# Designing a nanobody against PqqD

The target was coenzyme PQQ synthesis protein D (PqqD) from Synechococcales.

Target sequence: MSFQRLMTSSTKRFKQHHHAVCTELDGEVALFQSKTCDYLVLNETGSAIWKVLKAQPTLPEICKHLQDEYEVAPDECKLSVEAWLEAALEKNVIVVVDD

Starting nanobody, numbered sequentially like the target: QVQLVESGGGLVQAGGSLRLSCAASRRTLSFDSMAWFRQAPGKEREFVAKISIFRGTTTYGDSVKGRFTISRDKGKNTVYLQMDSLKPEDTAVYYCAADDFGLSRNPRDRYDYWGQGTQVTVSS

Predicted complex (target, then binder):
């Protein structure tokens, strides 16, 4: 299954990787994967997504949270969250919650 | 590749107005925020204005507060800078900048994308 098909599945859930160490500075988050030494710098919206992952949401649930809290168009939100999830998976700071 | 293109610069007399525009080349890209910066000869680049996509909020540099207004077209990656009550001190190259949604693509720079700039000259 391609990454894009994985990202558009409404049943897949995502969670923070337990080896991802986070540091907050002025409302922004930097993530460090302690096993691979990869890192990501999150801006304001990326930090908001990171916090929502504590609830192990699906892609639609992430988008709903962002649209409820912020001024963002649905199609822009979906595209942006998909790109964020792809990058975070590539850096091993999040994982898919599989059955 | 994303390209930001500024327009609307030019020569104007003190007390006049100009409106700058900045358009992104890609139709589907979402930004976290878009901003204007300026740089006068021999000076460091100065923050002018920022609009946050998610909060819908605007922030201004102290030197332009009350005179400049940043706005955007909802659903488009186009930002505007309305400049009123212009002063000779506003003479500079004005740059459009944008962050991607979610992640910094270039952690060494504050903004991921920059335009080439447009000259604004305010005569006495």
């Amino acid at each position: 299954m391609s990454f894009q098909r994985l990202m558009t599945s409404s049943t897949k859930r995502f969670k923070q990787h337990h080896h991802a160490v986070c540091t907050e500075l002025d409302g922004e988050v930097a993530l460090f994967q302690s096993k691979t030494c990869d890192y990501l710098v999150l801006n304001e919206t990326g930090s908001a997504i990171w916090k929502v992952l504590k609830a192990q949401p699906t892609l639609p649930e992430i988008c709903k949270h962002l649209q409820d809290e912020y001024e963002v168009a649905p199609d822009e939100c979906k595209l942006s969250v998909e790109a964020w999830l792809e990058a975070a998976l590539e850096k091993n700071v999040i994982v898919v919650v599989d059955d | 590749q994303v390209q930001l293109v500024e327009s609307g610069g030019g020569l104007v007399q003190a007390g006049g107005s100009l409106r700058l525009s900045c358009a992104a080349s890609r139709r589907t890209l979402s930004f976290d925020s878009m901003a204007w910066f300026r740089q006068a000869p021999g000076k460091e680049r100065e923050f002018v204005a920022k609009i946050s996509i998610f909060r819908g909020t605007t922030t201004y540099g102290d030197s332009v507060k009350g005179r400049f207004t940043i706005s955007r077209d909802k659903g488009k990656n186009t930002v505007y800078l309305q400049m009123d009550s212009l002063k000779p001190e506003d003479t500079a190259v004005y740059y459009c900048a944008a962050d991607d949604f979610g992640l910094s693509r270039n952690p060494r720079d504050r903004y991921d994308y920059w335009g080439q700039g447009t000259q604004v000259t305010v005569s006495s």

All structures and binding effects here were computed, not measured in a laboratory.

## Around CDR2

The first candidate, R55→K in the binder's CDR2, was flagged as a possible no-op for predicted affinity. Arginine had rested against target Y70 and formed a salt bridge with target E44. Lysine kept the positive charge, but the model could not place this variant reliably, so its contacts were unknown. The starting design remained the baseline.

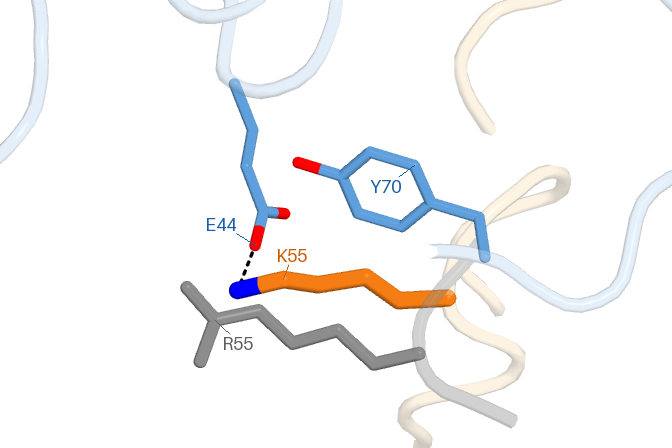
R55→K near target E44 and Y70, with the old side chain in gray, the new one in orange and target residues in blue. In every panel, a dashed line is a polar contact in that particular model; the text counts only contacts that most of the models share.

F54→L + S104→T + D112→I left predicted binding about as it was. In CDR2, leucine kept F54's contacts with target T45 and Y70 but lost L66, V72 and a backbone hydrogen bond to E71. In CDR3, threonine gave up S104's backbone bond to target V41, while position 112 made no lasting contact either way. The contacts did not explain why those losses cost so little, and the set was dropped.

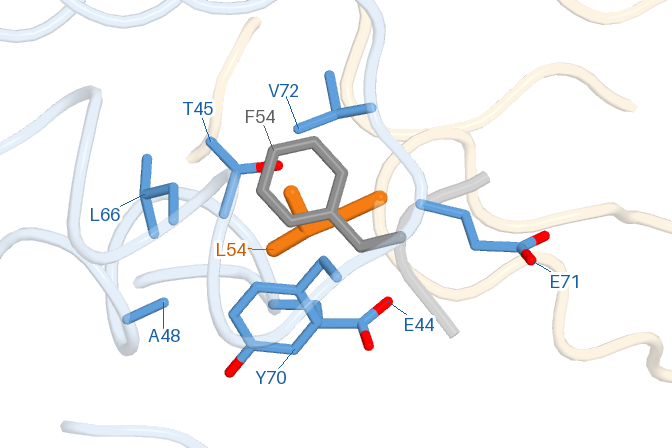
F54→L among target T45, L66, Y70, E71 and V72.

With S30→I + F54→V + R55→K, predicted affinity was higher than the baseline's. In CDR1, isoleucine traded a hydrogen bond to target S80 for glancing contacts. Valine covered less surface than phenylalanine but retained target T45, Y70 and the backbone bond to E71, and lysine preserved the E44 salt bridge. Binder F101 also reached target L66, which position 54 had vacated. This comparison could not divide the credit, and all three replacements entered the baseline.

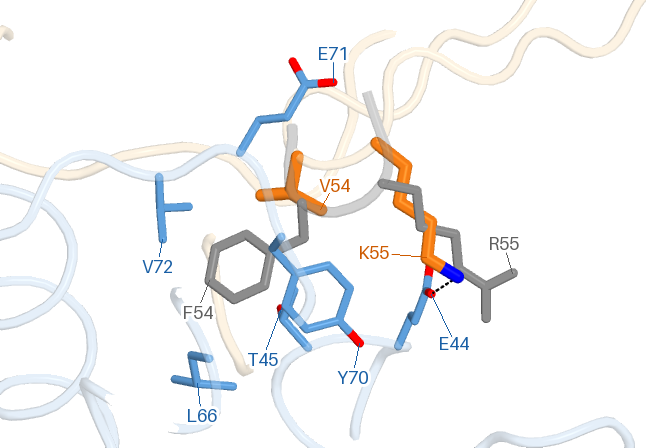
F54→V + R55→K beside target E44, T45, Y70 and E71.

V54→W drew a flag for a loss of predicted affinity. Tryptophan kept valine's contacts, spread onto target L66, V72, C77 and S80, and hydrogen-bonded to E76. However, binder F101 lost L66, and binder G102 lost backbone bonds to target T45 and W84. The large ring may have gained its surface at CDR3's expense, and valine stayed.

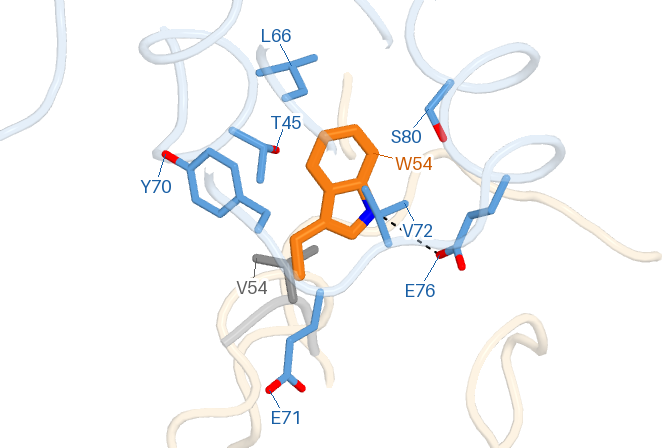
V54→W among target T45, L66, Y70, V72, E76 and S80.

## CDR1 and the neighboring loops

T28→V + L29→F + I30→P in CDR1 weakened modelled binding. V28 and P30 settled against target E76, with P30 also meeting V72, but F29 only brushed target L79, where leucine had been well seated. Binder G102's bond to target W84 disappeared too. No single replacement could be blamed, and none was kept.

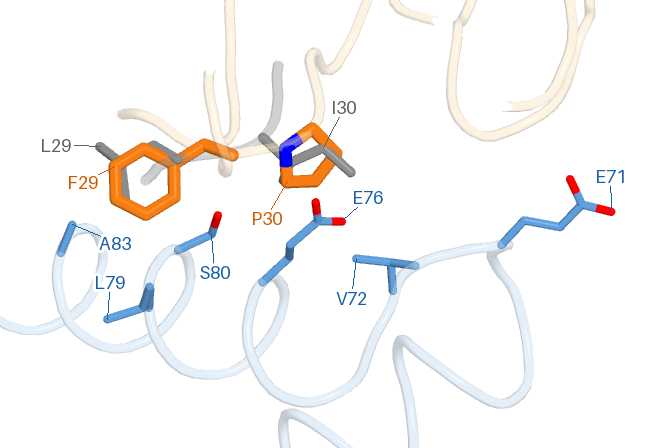
L29→F + I30→P near target V72, E76, L79 and S80.

The S52→R variant's expected affinity was far below the baseline's. This CDR2 serine had made no consistent target contact, and the arginine variant had no dependable pose. A long, charged side chain may have crowded the loop, though the contacts could not show that. Serine was retained.

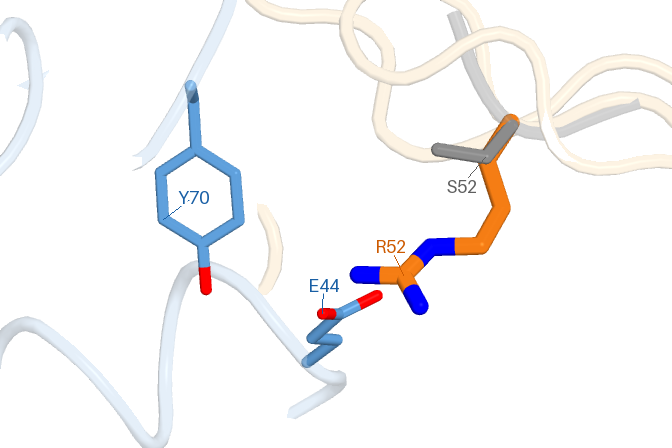
S52→R near target E44 and Y70, with the variant laid onto the earlier design's pose.

D32→L in CDR1 was flagged for a large predicted affinity loss. Aspartate had lain against target N43 and T45, hydrogen-bonding to both the side chain and backbone of T45, despite the like charge of target E44 nearby. The leucine variant could not be positioned with confidence. Leucine's side chain cannot make those bonds, which probably explained the drop, and it was discarded.

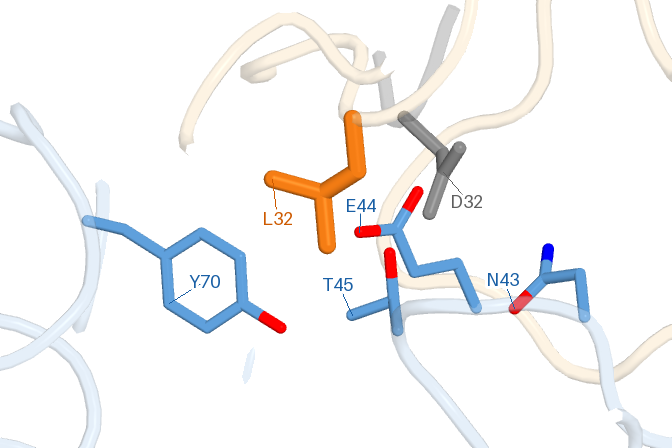
D32→L beside target N43, E44 and T45.

G102→E in CDR3 sharply weakened predicted binding and was also discarded. Glycine's backbone had hydrogen-bonded to target T45, G46 and W84. No trustworthy pose emerged for glutamate. Such a close backbone approach likely left little room for a side chain, particularly a charged one.

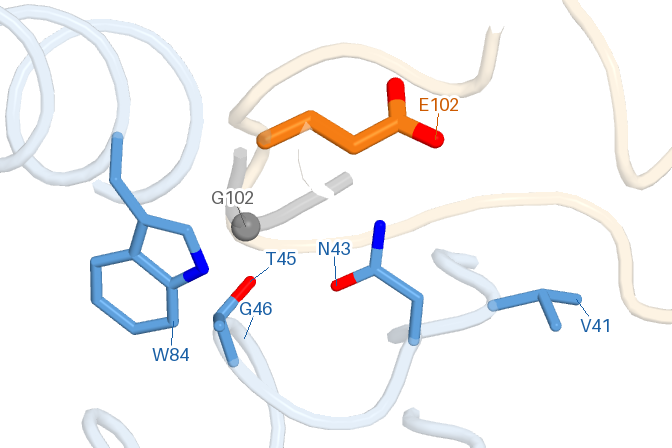
G102→E near target N43, T45, G46 and W84, with the variant laid onto the earlier design's pose.

## The CDR2 tip

For V54→F, which restored the starting residue, computed affinity was lower than the baseline's. The ring regained target L66 and V72 but lacked valine's backbone bond to E71. As with tryptophan, binder F101 lost L66 and binder G102 lost its bond to target W84. This isolated valine's advantage over phenylalanine in this background and suggested that aromatic bulk competed with CDR3. Valine stayed.

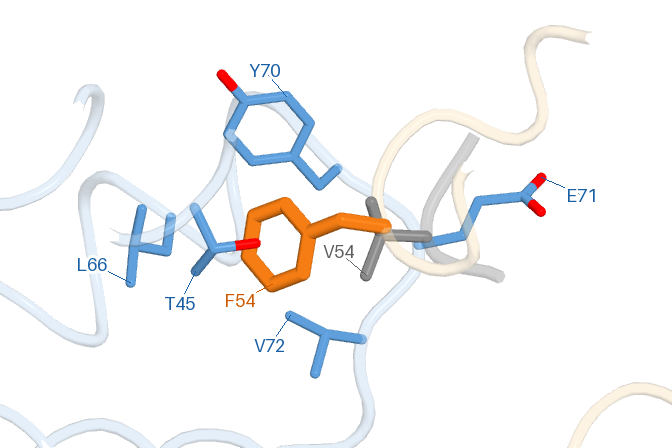
V54→F among target T45, L66, Y70, E71 and V72.

K55→E was flagged as a predicted affinity loss. The salt bridge to target E44 became a pairing of negative charges, and the contact with target Y70 vanished. Binder framework residue K74 also lost its salt bridge to target E71. Repulsion was the likely cause, consistent with arginine and lysine scoring alike, and lysine was kept.

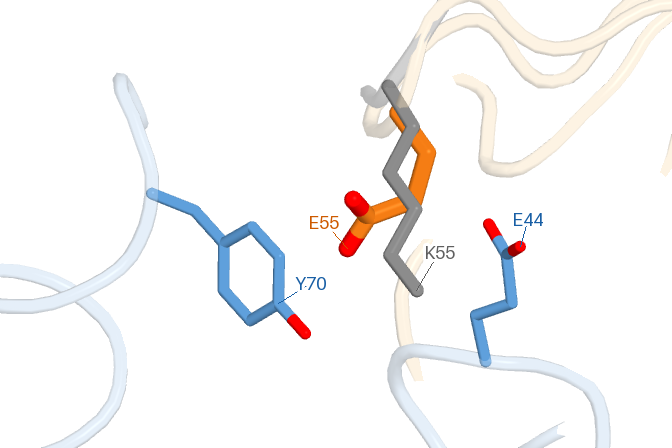
K55→E beside target E44 and Y70, with the old binder laid onto the new pose.

## CDR3 and the adjoining contacts

D99→Q in CDR3 left modelled binding essentially unchanged. Aspartate had hydrogen-bonded to target N43, whereas glutamine bonded to target E28. Binder R110 gained contacts with target D26 and E28, while binder V54 lost target T45. These exchanges may have balanced out, and the baseline stood.

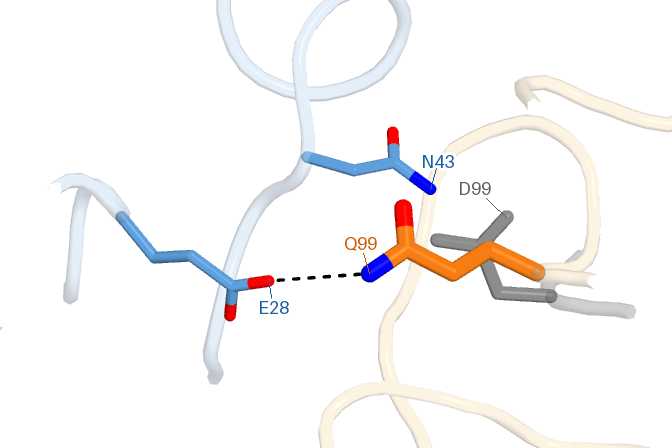
D99→Q near target E28 and N43.

The L29→N variant's predicted affinity seemed about equal to the baseline's. Leucine's nonpolar contact with target L79 gave way to a faint touch on target S80. Elsewhere, binder L103 gained target L42 and binder V54 lost target T45. The L79 contact therefore looked dispensable, although asparagine was not adopted.

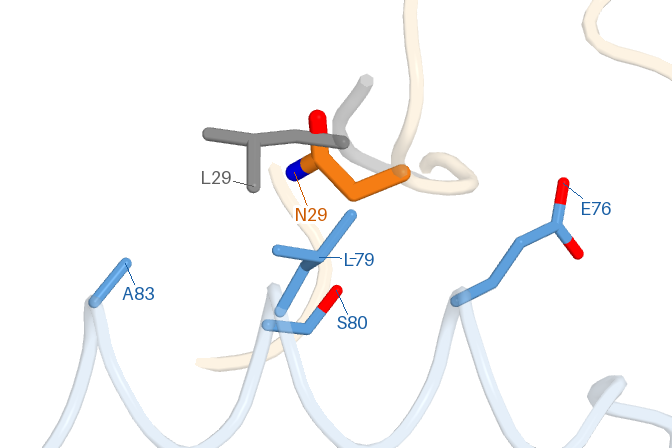
L29→N near target E76, L79, S80 and A83.

V54→L + G102→L + P107→V was flagged for a steep fall in predicted affinity and was dropped. There was no reliable pose to compare with V54's contacts, G102's backbone bonds or P107's light touch on target Y39. Losing the glycine was the leading suspect, since glutamate there had fared badly and leucine at 54 had been tolerated in an earlier combination. This candidate could not confirm that.

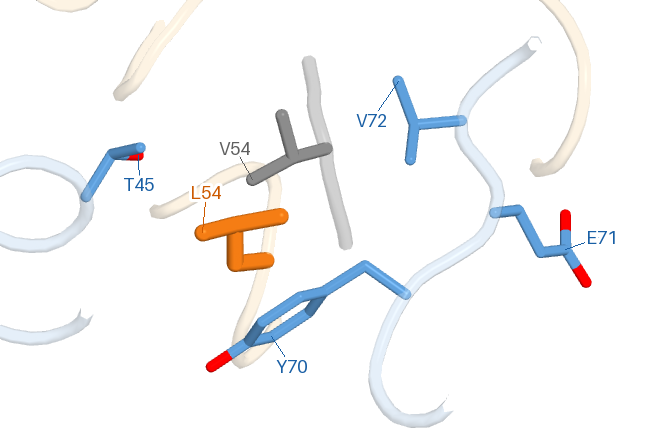
V54→L near target T45, Y70, E71 and V72.

L103→F in CDR3 strengthened predicted binding. Leucine had contacted target L40 and W84, and phenylalanine added L42 and A87. Binder F101 also gained target V81, and binder G102 formed a backbone bond with target N43. The broader ring plausibly filled this hydrophobic patch better while helping to seat the loop. F103 joined the baseline.

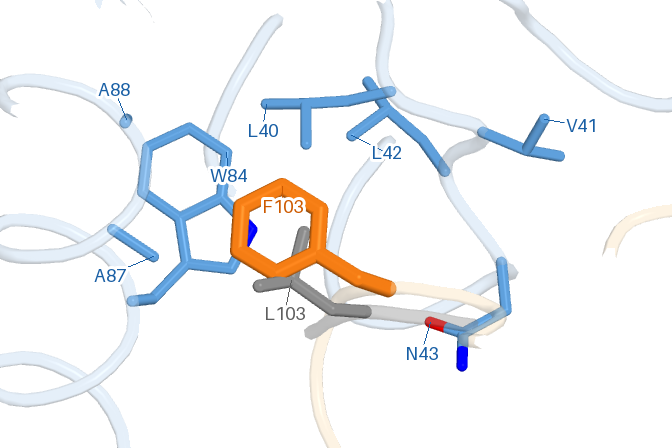
L103→F among target L40, L42, W84 and A87.

With D32→N in CDR1, expected affinity rose above the baseline's. Asparagine kept the contact with target N43 and the hydrogen bonds to target T45, without placing a negative charge beside target E44. Leucine had removed that charge too, so the gain apparently required keeping the hydrogen bonds as well. N32 was carried forward.

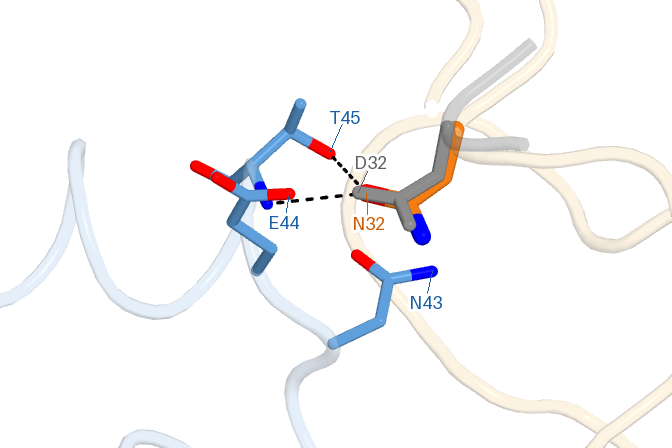
D32→N beside target N43, E44 and T45.

V54→D + D99→S + F103→L drew a flag for a large loss of predicted affinity, and the baseline was retained. The variant gave no convincing pose. It put a negative charge where valine had met target T45, Y70 and V72, shortened the residue that bonded to target N43, and undid the phenylalanine replacement. Any of these could have contributed.

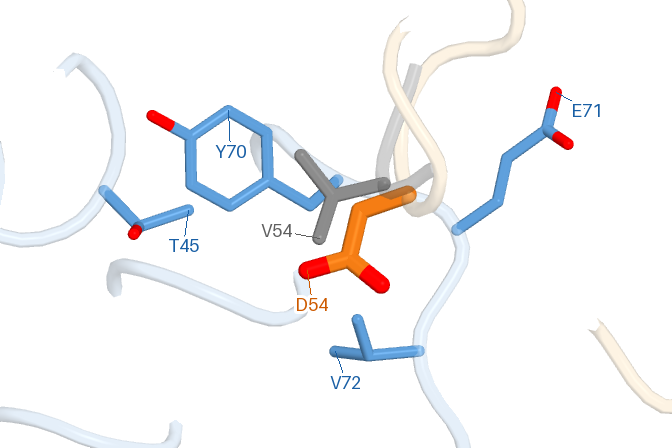
V54→D near target T45, Y70, E71 and V72, with the variant laid onto the earlier design's pose.

## What PqqD wants from a binder

The best design carried S30→I + D32→N + F54→V + R55→K + L103→F. It was predicted to bind far better than the start, with moderate confidence in the modelled interface.

Best design: QVQLVESGGGLVQAGGSLRLSCAASRRTLIFNSMAWFRQAPGKEREFVAKISIVKGTTTYGDSVKGRFTISRDKGKNTVYLQMDSLKPEDTAVYYCAADDFGFSRNPRDRYDYWGQGTQVTVSS

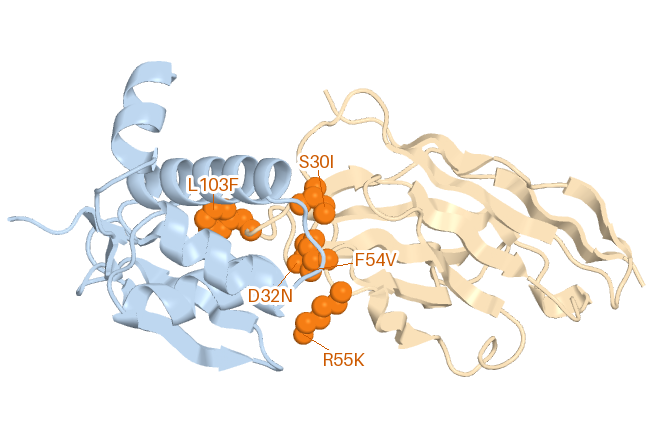
The whole final complex, with the target in pale blue, the binder in pale orange and side chains that differ from the start as orange spheres.

The predictions favored a CDR3 held close to the target, with the backbone of binder residues 100, 102 and 104 bonding to target V41, N43 and T45. Glycine suited position 102. On either side of it, F101 lay against target T45, I49, S80 and V81, and F103 outperformed leucine. In the final model F103 contacted target L40 and A87, so its contacts with L42 and W84 were less certain.

Near target E44 and T45, the predictions favored a neutral hydrogen-bonding residue at binder position 32 and a positive one at 55. At 54, compact valine did better than the aromatic residues. Binder R72 and K74 added salt bridges to target E71, and R110 added one to target E28, though these were never varied. Positions 29 and 99 each tolerated a polar replacement.

The predictions argued against negative charge beside target E44, leucine at binder position 32, arginine at 52, aromatic bulk at 54 and bulky replacements for G102.